# Changes to a nanobody designed against endoribonuclease YoeB

Target, bacterial endoribonuclease YoeB: MTWKIEFSRNTLKDAKKLKSAKLDGNLKELLNILKSNPYEPPYEKLSGNLKGYYSRRINIKHRLVYRVDDNNKTIKILSVWSHYE

Starting nanobody, numbered sequentially along the chain: EVQLVESGGGLVQPGGSLRLSCAASGFSDTFFPYIHWVRRAPGKGEELVARLDLVLLETYYADSVKGRFTISADISKNTAYLQMNSLRVEDTAVYYCARDLDWYPEPIPISDFEHWGQGTLVTVSS

Computed backbone of the complex, before any changes:
Amino acid sequence: MTWKIEFSRNTLKDAKKLKSAKLDGNLKELLNILKSNPYEPPYEKLSGNLKGYYSRRINIKHRLVYRVDDNNKTIKILSVWSHYE
Amino acid sequence: EVQLVESGGGLVQPGGSLRLSCAASGFSDTFFPYIHWVRRAPGKGEELVARLDLVLLETYYADSVKGRFTISADISKNTAYLQMNSLRVEDTAVYYCARDLDWYPEPIPISDFEHWGQGTLVTVSS
Repeated sequence: MTWKIEFSRNTLKDAKKLKSAKLDGNLKELLNILKSNPYEPPYEKLSGNLKGYYSRRINIKHRLVYRVDDNNKTIKILSVWSHYE
Repeated sequence: EVQLVESGGGLVQPGGSLRLSCAASGFSDTFFPYIHWVRRAPGKGEELVARLDLVLLETYYADSVKGRFTISADISKNTAYLQMNSLRVEDTAVYYCARDLDWYPEPIPISDFEHWGQGTLVTVSS
């Protein structure tokens, strides 16, 4: 059983940055995991203003941030390029 | 409602060029990771001509069009393109763009593509 993965418009703006940083392979591996099971460890549940969201490391700097809609079996990718601010 | 509109088809002589466009509308915050160009020649089935993955920036071309066709996109205009050079009579077909909201690790069958345009006719003839 597989999940749908949808992207926000803002994540597509960062695709070139990921490719230039040679992180597109790391992202692909995470997307394959999410496609099968968004709850497969390791991941982090976020808190505060981002409660209800999850993150996984792409590398030491950048995180994949997403929301899981269990009812529709859909994962919505909100960020692939972390900003300190 | 998502709508895809192809344009740029027409009659061209062998060796000529055409540029097809696929304008997308009806989007909200969600964006399509894939752009597909599919063609259907008279009396033949569907052929996947080109695919662009906008997440990983990867491309695929059918062997019959490699080196002659180039797929591209302008994300700010929600528009995809197929540049067709060195056209041949066997390139005559109706060309469709198709897009999907879902990302998938492996190619899916053409019959499973989610959103389709109505197509634009390309005729290569002297």

All structures and binding outcomes described here were computed, and none was measured experimentally.

## 1. D102Q + W103I

The CDR3 pair D102Q + W103I was strongly disfavored by the calculation, so the starting design remained the reference. There, binder D102 formed a salt bridge with target K35, while binder W103 lay against target I5, F7, K28 and L31. The variant could not be placed reliably. Losing the broad indole ring was a plausible cause, although the two changes were not separated.

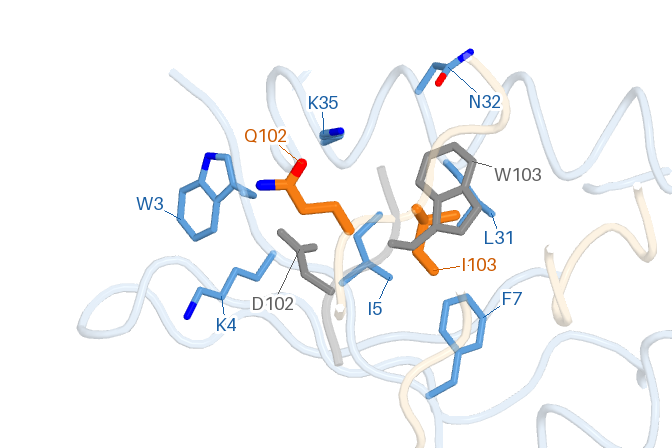
W103I + D102Q near target K4, I5, F7, L31 and K35, with old side chains gray, new ones orange and target residues blue. Throughout, dashed lines are the polar contacts of just the one model drawn; only those that persist from model to model count as bonds in the text.

## 2. F31Y + Y34H

F31Y + Y34H, in CDR1, was expected to enhance affinity, and both changes were carried forward as the new reference. Like the phenylalanine before it, binder Y31 rested against target R9 and L12 and shared a backbone hydrogen bond with target F7. Neither residue at binder position 34 made a lasting target contact. Binder W103 lost contact with target K28, and binder P105 with target K35, so the contacts did not explain the gain.

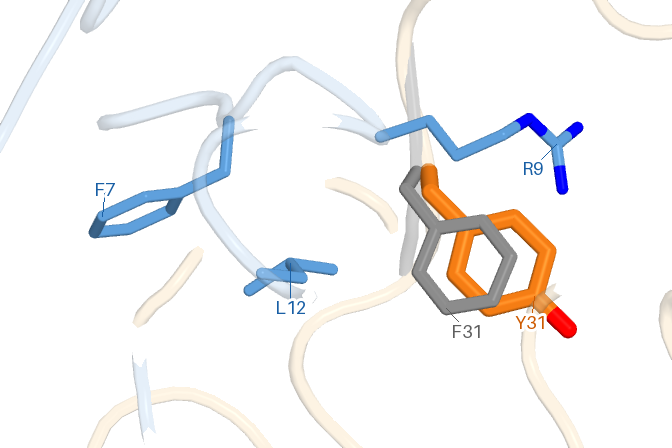
F31Y beside target F7, R9 and L12.

## 3. D29Y + L54M

The calculation strongly disfavored D29Y + L54M. In the reference, binder D29 shared a backbone hydrogen bond with target R9, and binder L54, in CDR2, touched target L12. No dependable binding mode emerged for the variant, leaving it unclear whether the bulky tyrosine or the flexible methionine was responsible.

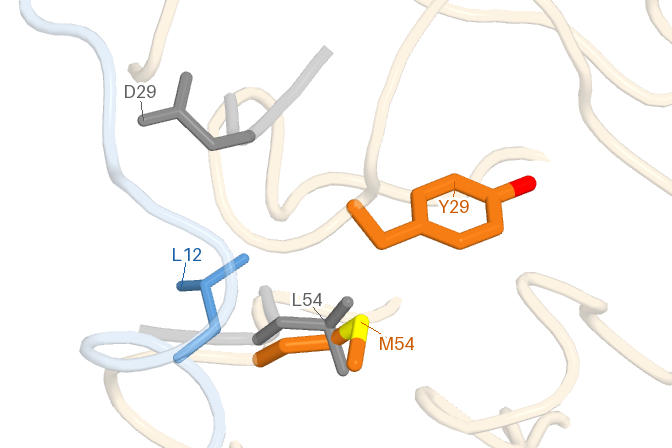
D29Y + L54M near target L12, with the variant laid onto the reference pose.

## 4. Y31F + D102K

Y31F + D102K was expected to reduce affinity greatly. Restoring phenylalanine left the contacts of binder position 31 intact. Binder K102 still touched target K4 but lacked the aspartate's salt bridge to target K35 and its hydrogen bond to the target I5 backbone. The backbone bond from binder W103 to target K35 also disappeared. A positive charge near two target lysines was the likelier liability.

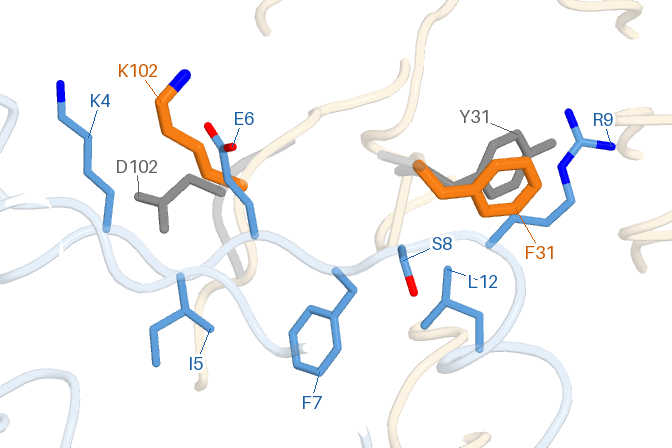
Y31F + D102K with target K4, I5, F7, R9 and L12.

## 5. Y31R + L54I

Y31R + L54I was disfavored by the calculation. Both new residues kept their predecessors' contacts, but binder R31 brought a positive charge close to target R9, which lost its hydrogen bonds to binder framework residues I75 and N78. Repulsion may have unsettled the target arginine, although L54I could also have contributed.

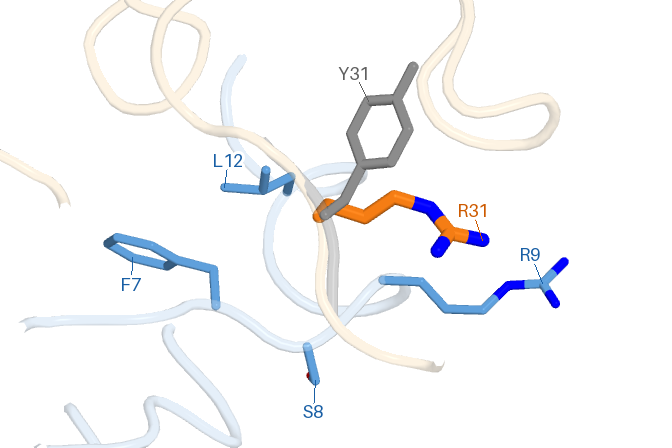
Y31R next to target F7, S8, R9 and L12.

## 6. T30S + D102N

The calculation favored T30S + D102N, and these changes joined F31Y + Y34H in the reference. Binder S30 added a hydrogen bond to target E6, which the threonine had only touched. Binder N102 kept the contacts with target K4 and I5 and replaced the salt bridge to target K35 with a hydrogen bond. Binder W103 gained packing against target K35, while binder D29 lost its backbone bond to target R9.

A neutral amide can hydrogen-bond at a lower cost of shedding water than a carboxylate. Either this or the new serine bond could have accounted for the gain.

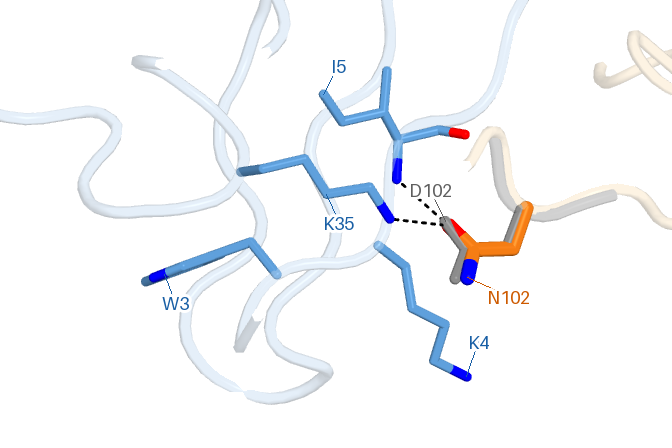
D102N among target W3, K4, I5 and K35.

## 7. N102Y + E114D

N102Y + E114D was expected to reduce affinity relative to the new reference. Binder Y102 lay along target K4, I5 and E6 but gave up the asparagine's hydrogen bonds to target I5 and K35. Binder W103 also lost its bond to that lysine. Binder position 114 made no persistent target contact with either side chain. New polar contacts from binder D29 and S30 to target K76 apparently did not compensate.

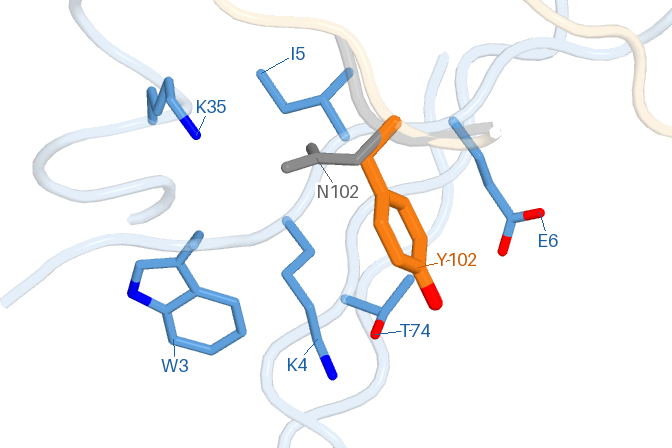
N102Y alongside target K4, I5, E6 and K35.

## 8. Y31D + L54I

Y31D + L54I was heavily disfavored by the calculation, and the variant's position on the target was uncertain. In the reference, binder Y31 covered target R9 and L12, while binder L54 only grazed target L12 and A15. Aspartate might seem a good partner for an arginine, but it offers little surface for packing against leucine. That may have mattered here, though its effect was not separated from that of L54I.

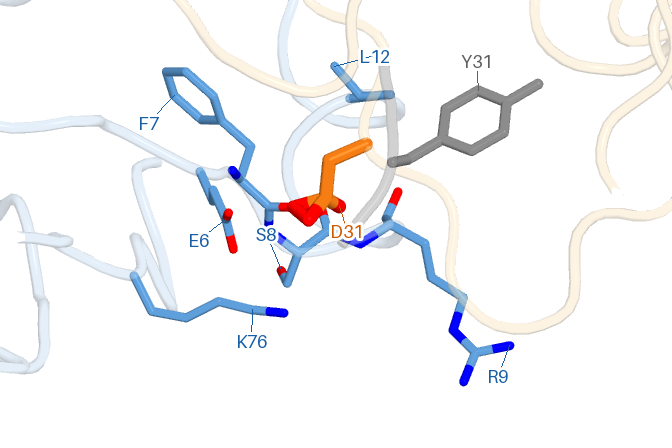
Y31D near target E6, F7, R9 and L12.

## 9. S30T + N102Y

S30T + N102Y was expected to reduce affinity sharply. As in step 7, binder Y102 spread over target K4, I5 and E6 at the expense of hydrogen bonds to target I5 and K35. Binder T30 kept the serine's contacts with target E6 and added a bond to target K76, but binder P33 lost contact with target F7. The larger decline than in step 7 hinted that serine suited position 30 better, although the two variants also differed at position 114.

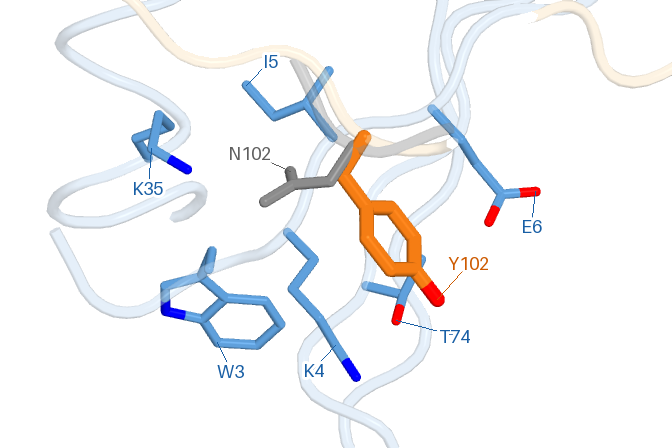
N102Y with target W3, K4, I5, E6 and K35.

## 10. L54V + W103L

The calculation strongly disfavored L54V + W103L. Binder W103 had spanned target I5, F7, L31 and K35, with its backbone bonded to target I5 and K35. Leucine retained only the packing against target I5, and neighboring binder N102 lost its packing against target K4. Binder V54 reached target L12 more fully than the leucine had. The likeliest reading was that a smaller aliphatic side chain could not fill the tryptophan's site.

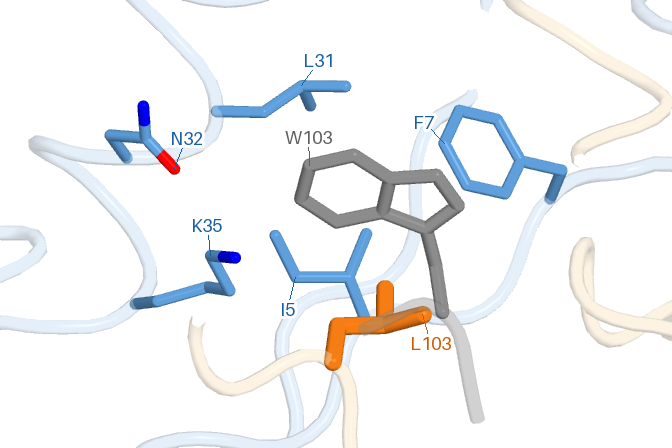
W103L facing target I5, F7, L31, N32 and K35.

## 11. P33I + L57E

P33I + L57E was expected to reduce affinity. Binder I33 preserved the proline's contact with target F7. Binder L57 had rested on target A15, K16 and K19, whereas glutamate touched only target K16 and formed no salt bridge. This suggested that these helical lysines served mainly as a nonpolar surface, through the hydrocarbon parts of their side chains.

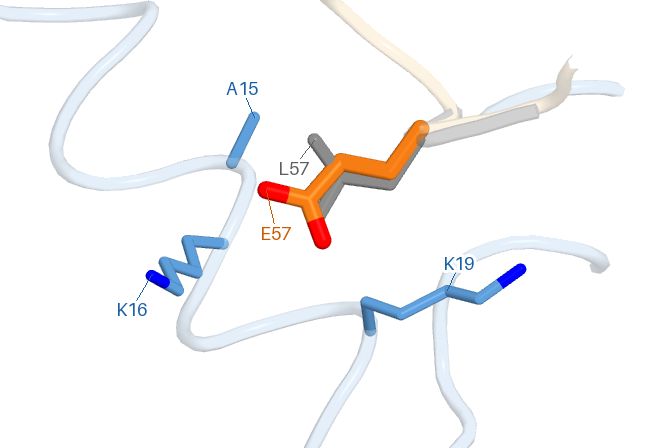
L57E beside target A15, K16 and K19.

## 12. L54Y + L56A

The CDR2 pair L54Y + L56A was strongly disfavored by the calculation, which yielded no reliable complex. In the reference, binder L56 leaned on target D24 and K28, and binder L54 lay at the edge of contact with target L12 and A15. Alanine may have removed useful packing, or tyrosine may have crowded the loop, but there were no trustworthy contacts to distinguish these explanations.

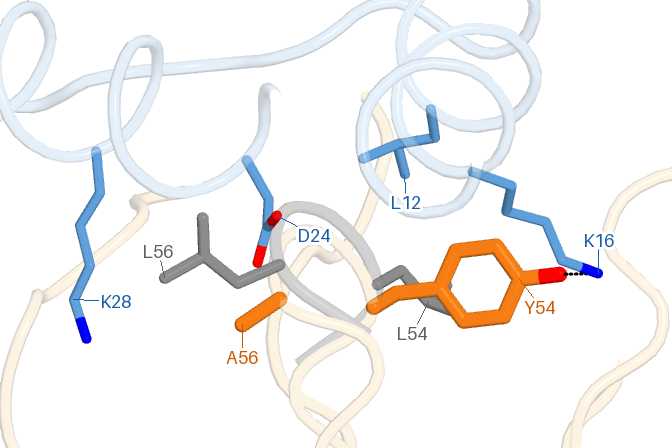
L56A + L54Y near target L12, K16, D24 and K28.

## 13. L54V + L56F

L54V + L56F was expected to reduce affinity. Binder F56 kept the contacts with target D24 and K28 and extended to target L27 and L31, while binder V54 met target L12. However, the backbone bond from binder position 56 to target K19 was lost, as was the packing of binder I75 against target R9 and K13. The wider hydrophobic contact may have come at the cost of fit elsewhere.

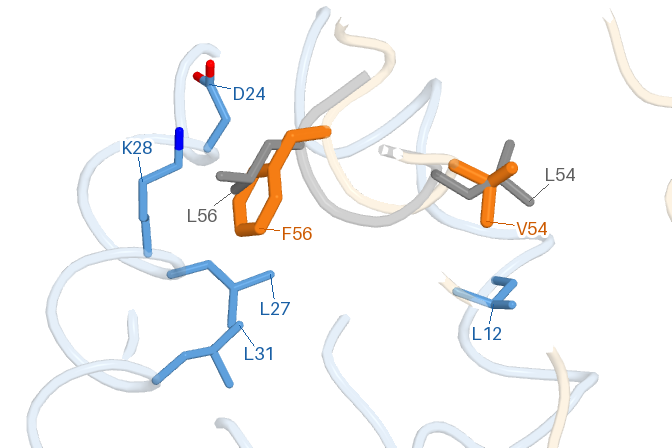
L56F + L54V with target L12, D24, L27, K28 and L31.

## 14. S30E + L101H

The calculation heavily disfavored S30E + L101H. Binder E30 formed a salt bridge with target K76 but placed a negative charge beside target E6, the serine's former hydrogen-bond partner. Binder H101 bonded to target E6, which the leucine had only brushed, and binder P33 lost contact with target F7. Repulsion between the glutamates may have outweighed the new bonds, though a cost from the histidine could not be excluded.

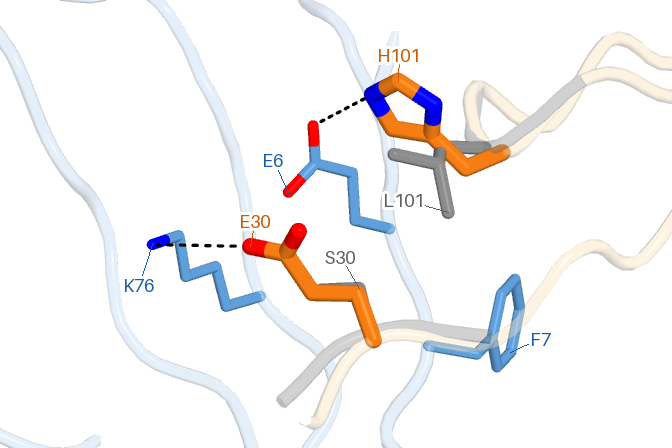
S30E + L101H around target E6, F7 and K76.

## 15. Y31N + N102D

Y31N + N102D was expected to reduce affinity. Binder N31 kept the backbone bond to target F7 and the contact with target L12 but no longer lay against target R9. Binder D102 regained its salt bridge to target K35, while binder W103 lost its packing there. The result was consistent with a preference for a ring at position 31, a neutral residue at position 102, or both.

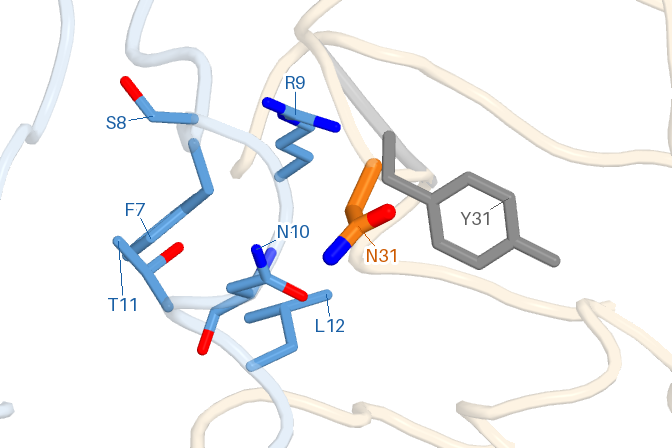
Y31N next to target F7, R9 and L12.

## 16. F27Q + L57D

F27Q + L57D was disfavored by the calculation. Binder position 27 made only marginal contact with target R9 before and after. Binder D57 touched target K19 and bonded to it through its backbone, but gave up the leucine's contacts with target A15 and K16. As in step 11, the acid formed no salt bridge, and lost nonpolar packing was the probable cost.

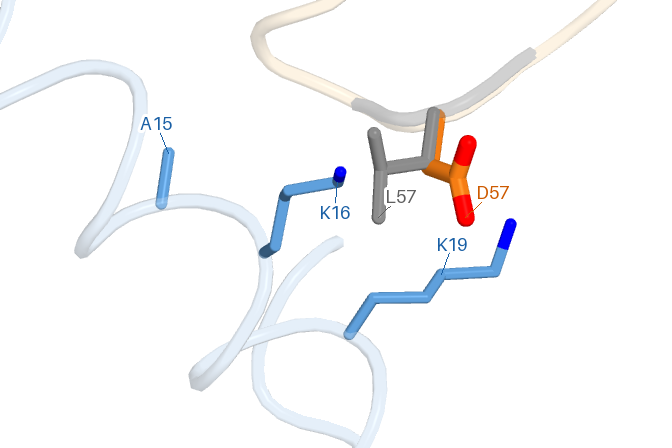
L57D facing target A15, K16 and K19.

## 17. L54I + Y104F

L54I + Y104F was expected to reduce affinity greatly. Binder I54 made fuller contact with target L12 than the leucine had, and binder F104, like the tyrosine, scarcely reached target K35. Binder S30 gained a bond to target K76 but lost packing against target E6, and binder I75 lost packing against target R9. These modest shifts did not account for so large a decline.

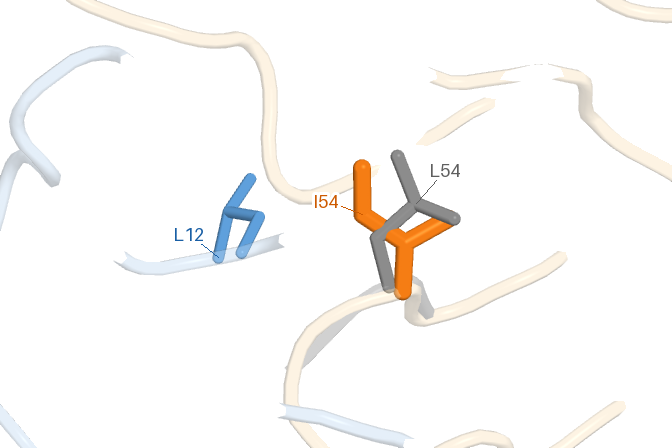
L54I beside target L12.

## 18. S30T + L54P

The calculation strongly disfavored S30T + L54P. Binder T30 exchanged the serine's contacts with target E6 for a backbone bond to target R9, and binder Y31 and I75 both lost their packing against that arginine. Binder P54 made closer contact with target L12. Proline restricts the backbone and may have reshaped CDR2, where binder V55, L56 and E58 all gained contacts, but its effect was not isolated.

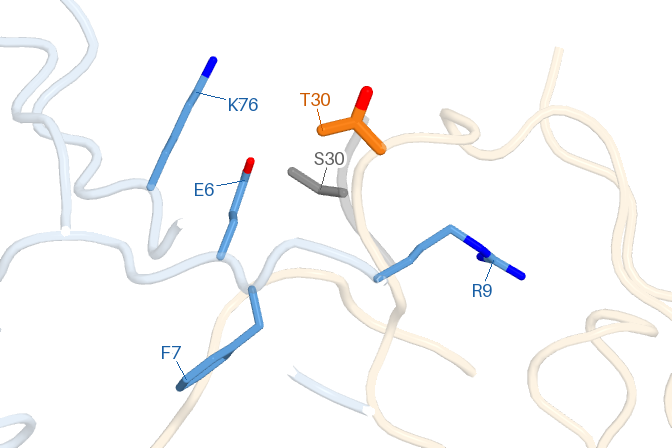
S30T near target E6, F7, R9 and K76.

## 19. L54V + D100N

L54V + D100N was expected to reduce affinity. Binder V54 again met target L12, and binder position 100 had no stable target contact in either form. Binder S30 switched from target E6 to target K76, and binder I75 lost its packing against target R9. Either change may have acted indirectly, by altering loop shape.

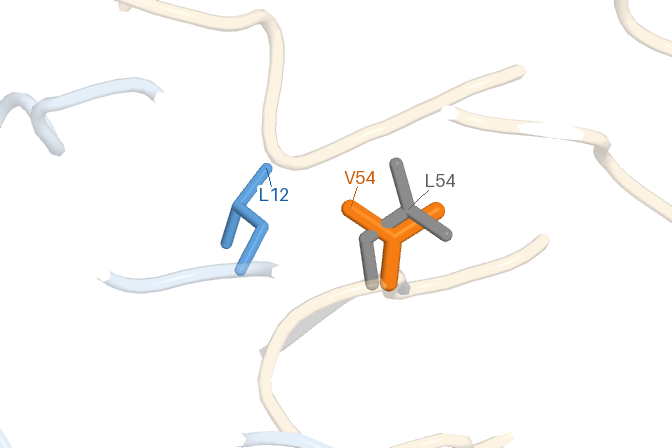
L54V next to target L12.

## The best design and what the predictions favor

The best design was the reference set in step 6, carrying T30S + F31Y + Y34H + D102N. The calculation strongly favored it over the starting nanobody and modelled its interface with confidence.

Final sequence: EVQLVESGGGLVQPGGSLRLSCAASGFSDSYFPHIHWVRRAPGKGEELVARLDLVLLETYYADSVKGRFTISADISKNTAYLQMNSLRVEDTAVYYCARDLNWYPEPIPISDFEHWGQGTLVTVSS

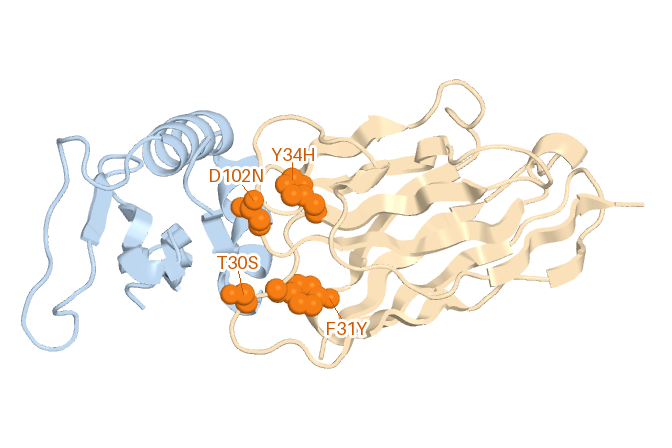
The whole final complex, with the target pale blue, the binder pale orange and side chains that differ from the start as orange spheres.

Because every step paired two changes, preferences at single positions remain inferences. Along the target strand containing K4 to F7, the predictions favor binder W103 and an aromatic residue at binder position 31, tyrosine in the best design. Both pair with the strand's backbone while their rings cover adjoining side chains. Beside them, compact hydrogen-bonding residues are preferred: asparagine at binder position 102 for target I5 and K35, and serine at binder position 30 for target E6. Binder P33 and V55 add nonpolar contact with target F7.

On the target helices, the predictions favor leucines at binder positions 56 and 57, with framework I75 and N78 engaging target R9. Binder L54 appears worth keeping despite its slight contact, since every variant that replaced it was disfavored.

The predictions argue against shrinking binder W103, placing lysine or tyrosine at position 102, or trading the leucine at position 57 for an acid. They also disfavor like charges beside target E6 or R9, and extra contacts gained at the expense of the hydrogen bonds to target I5 and K35.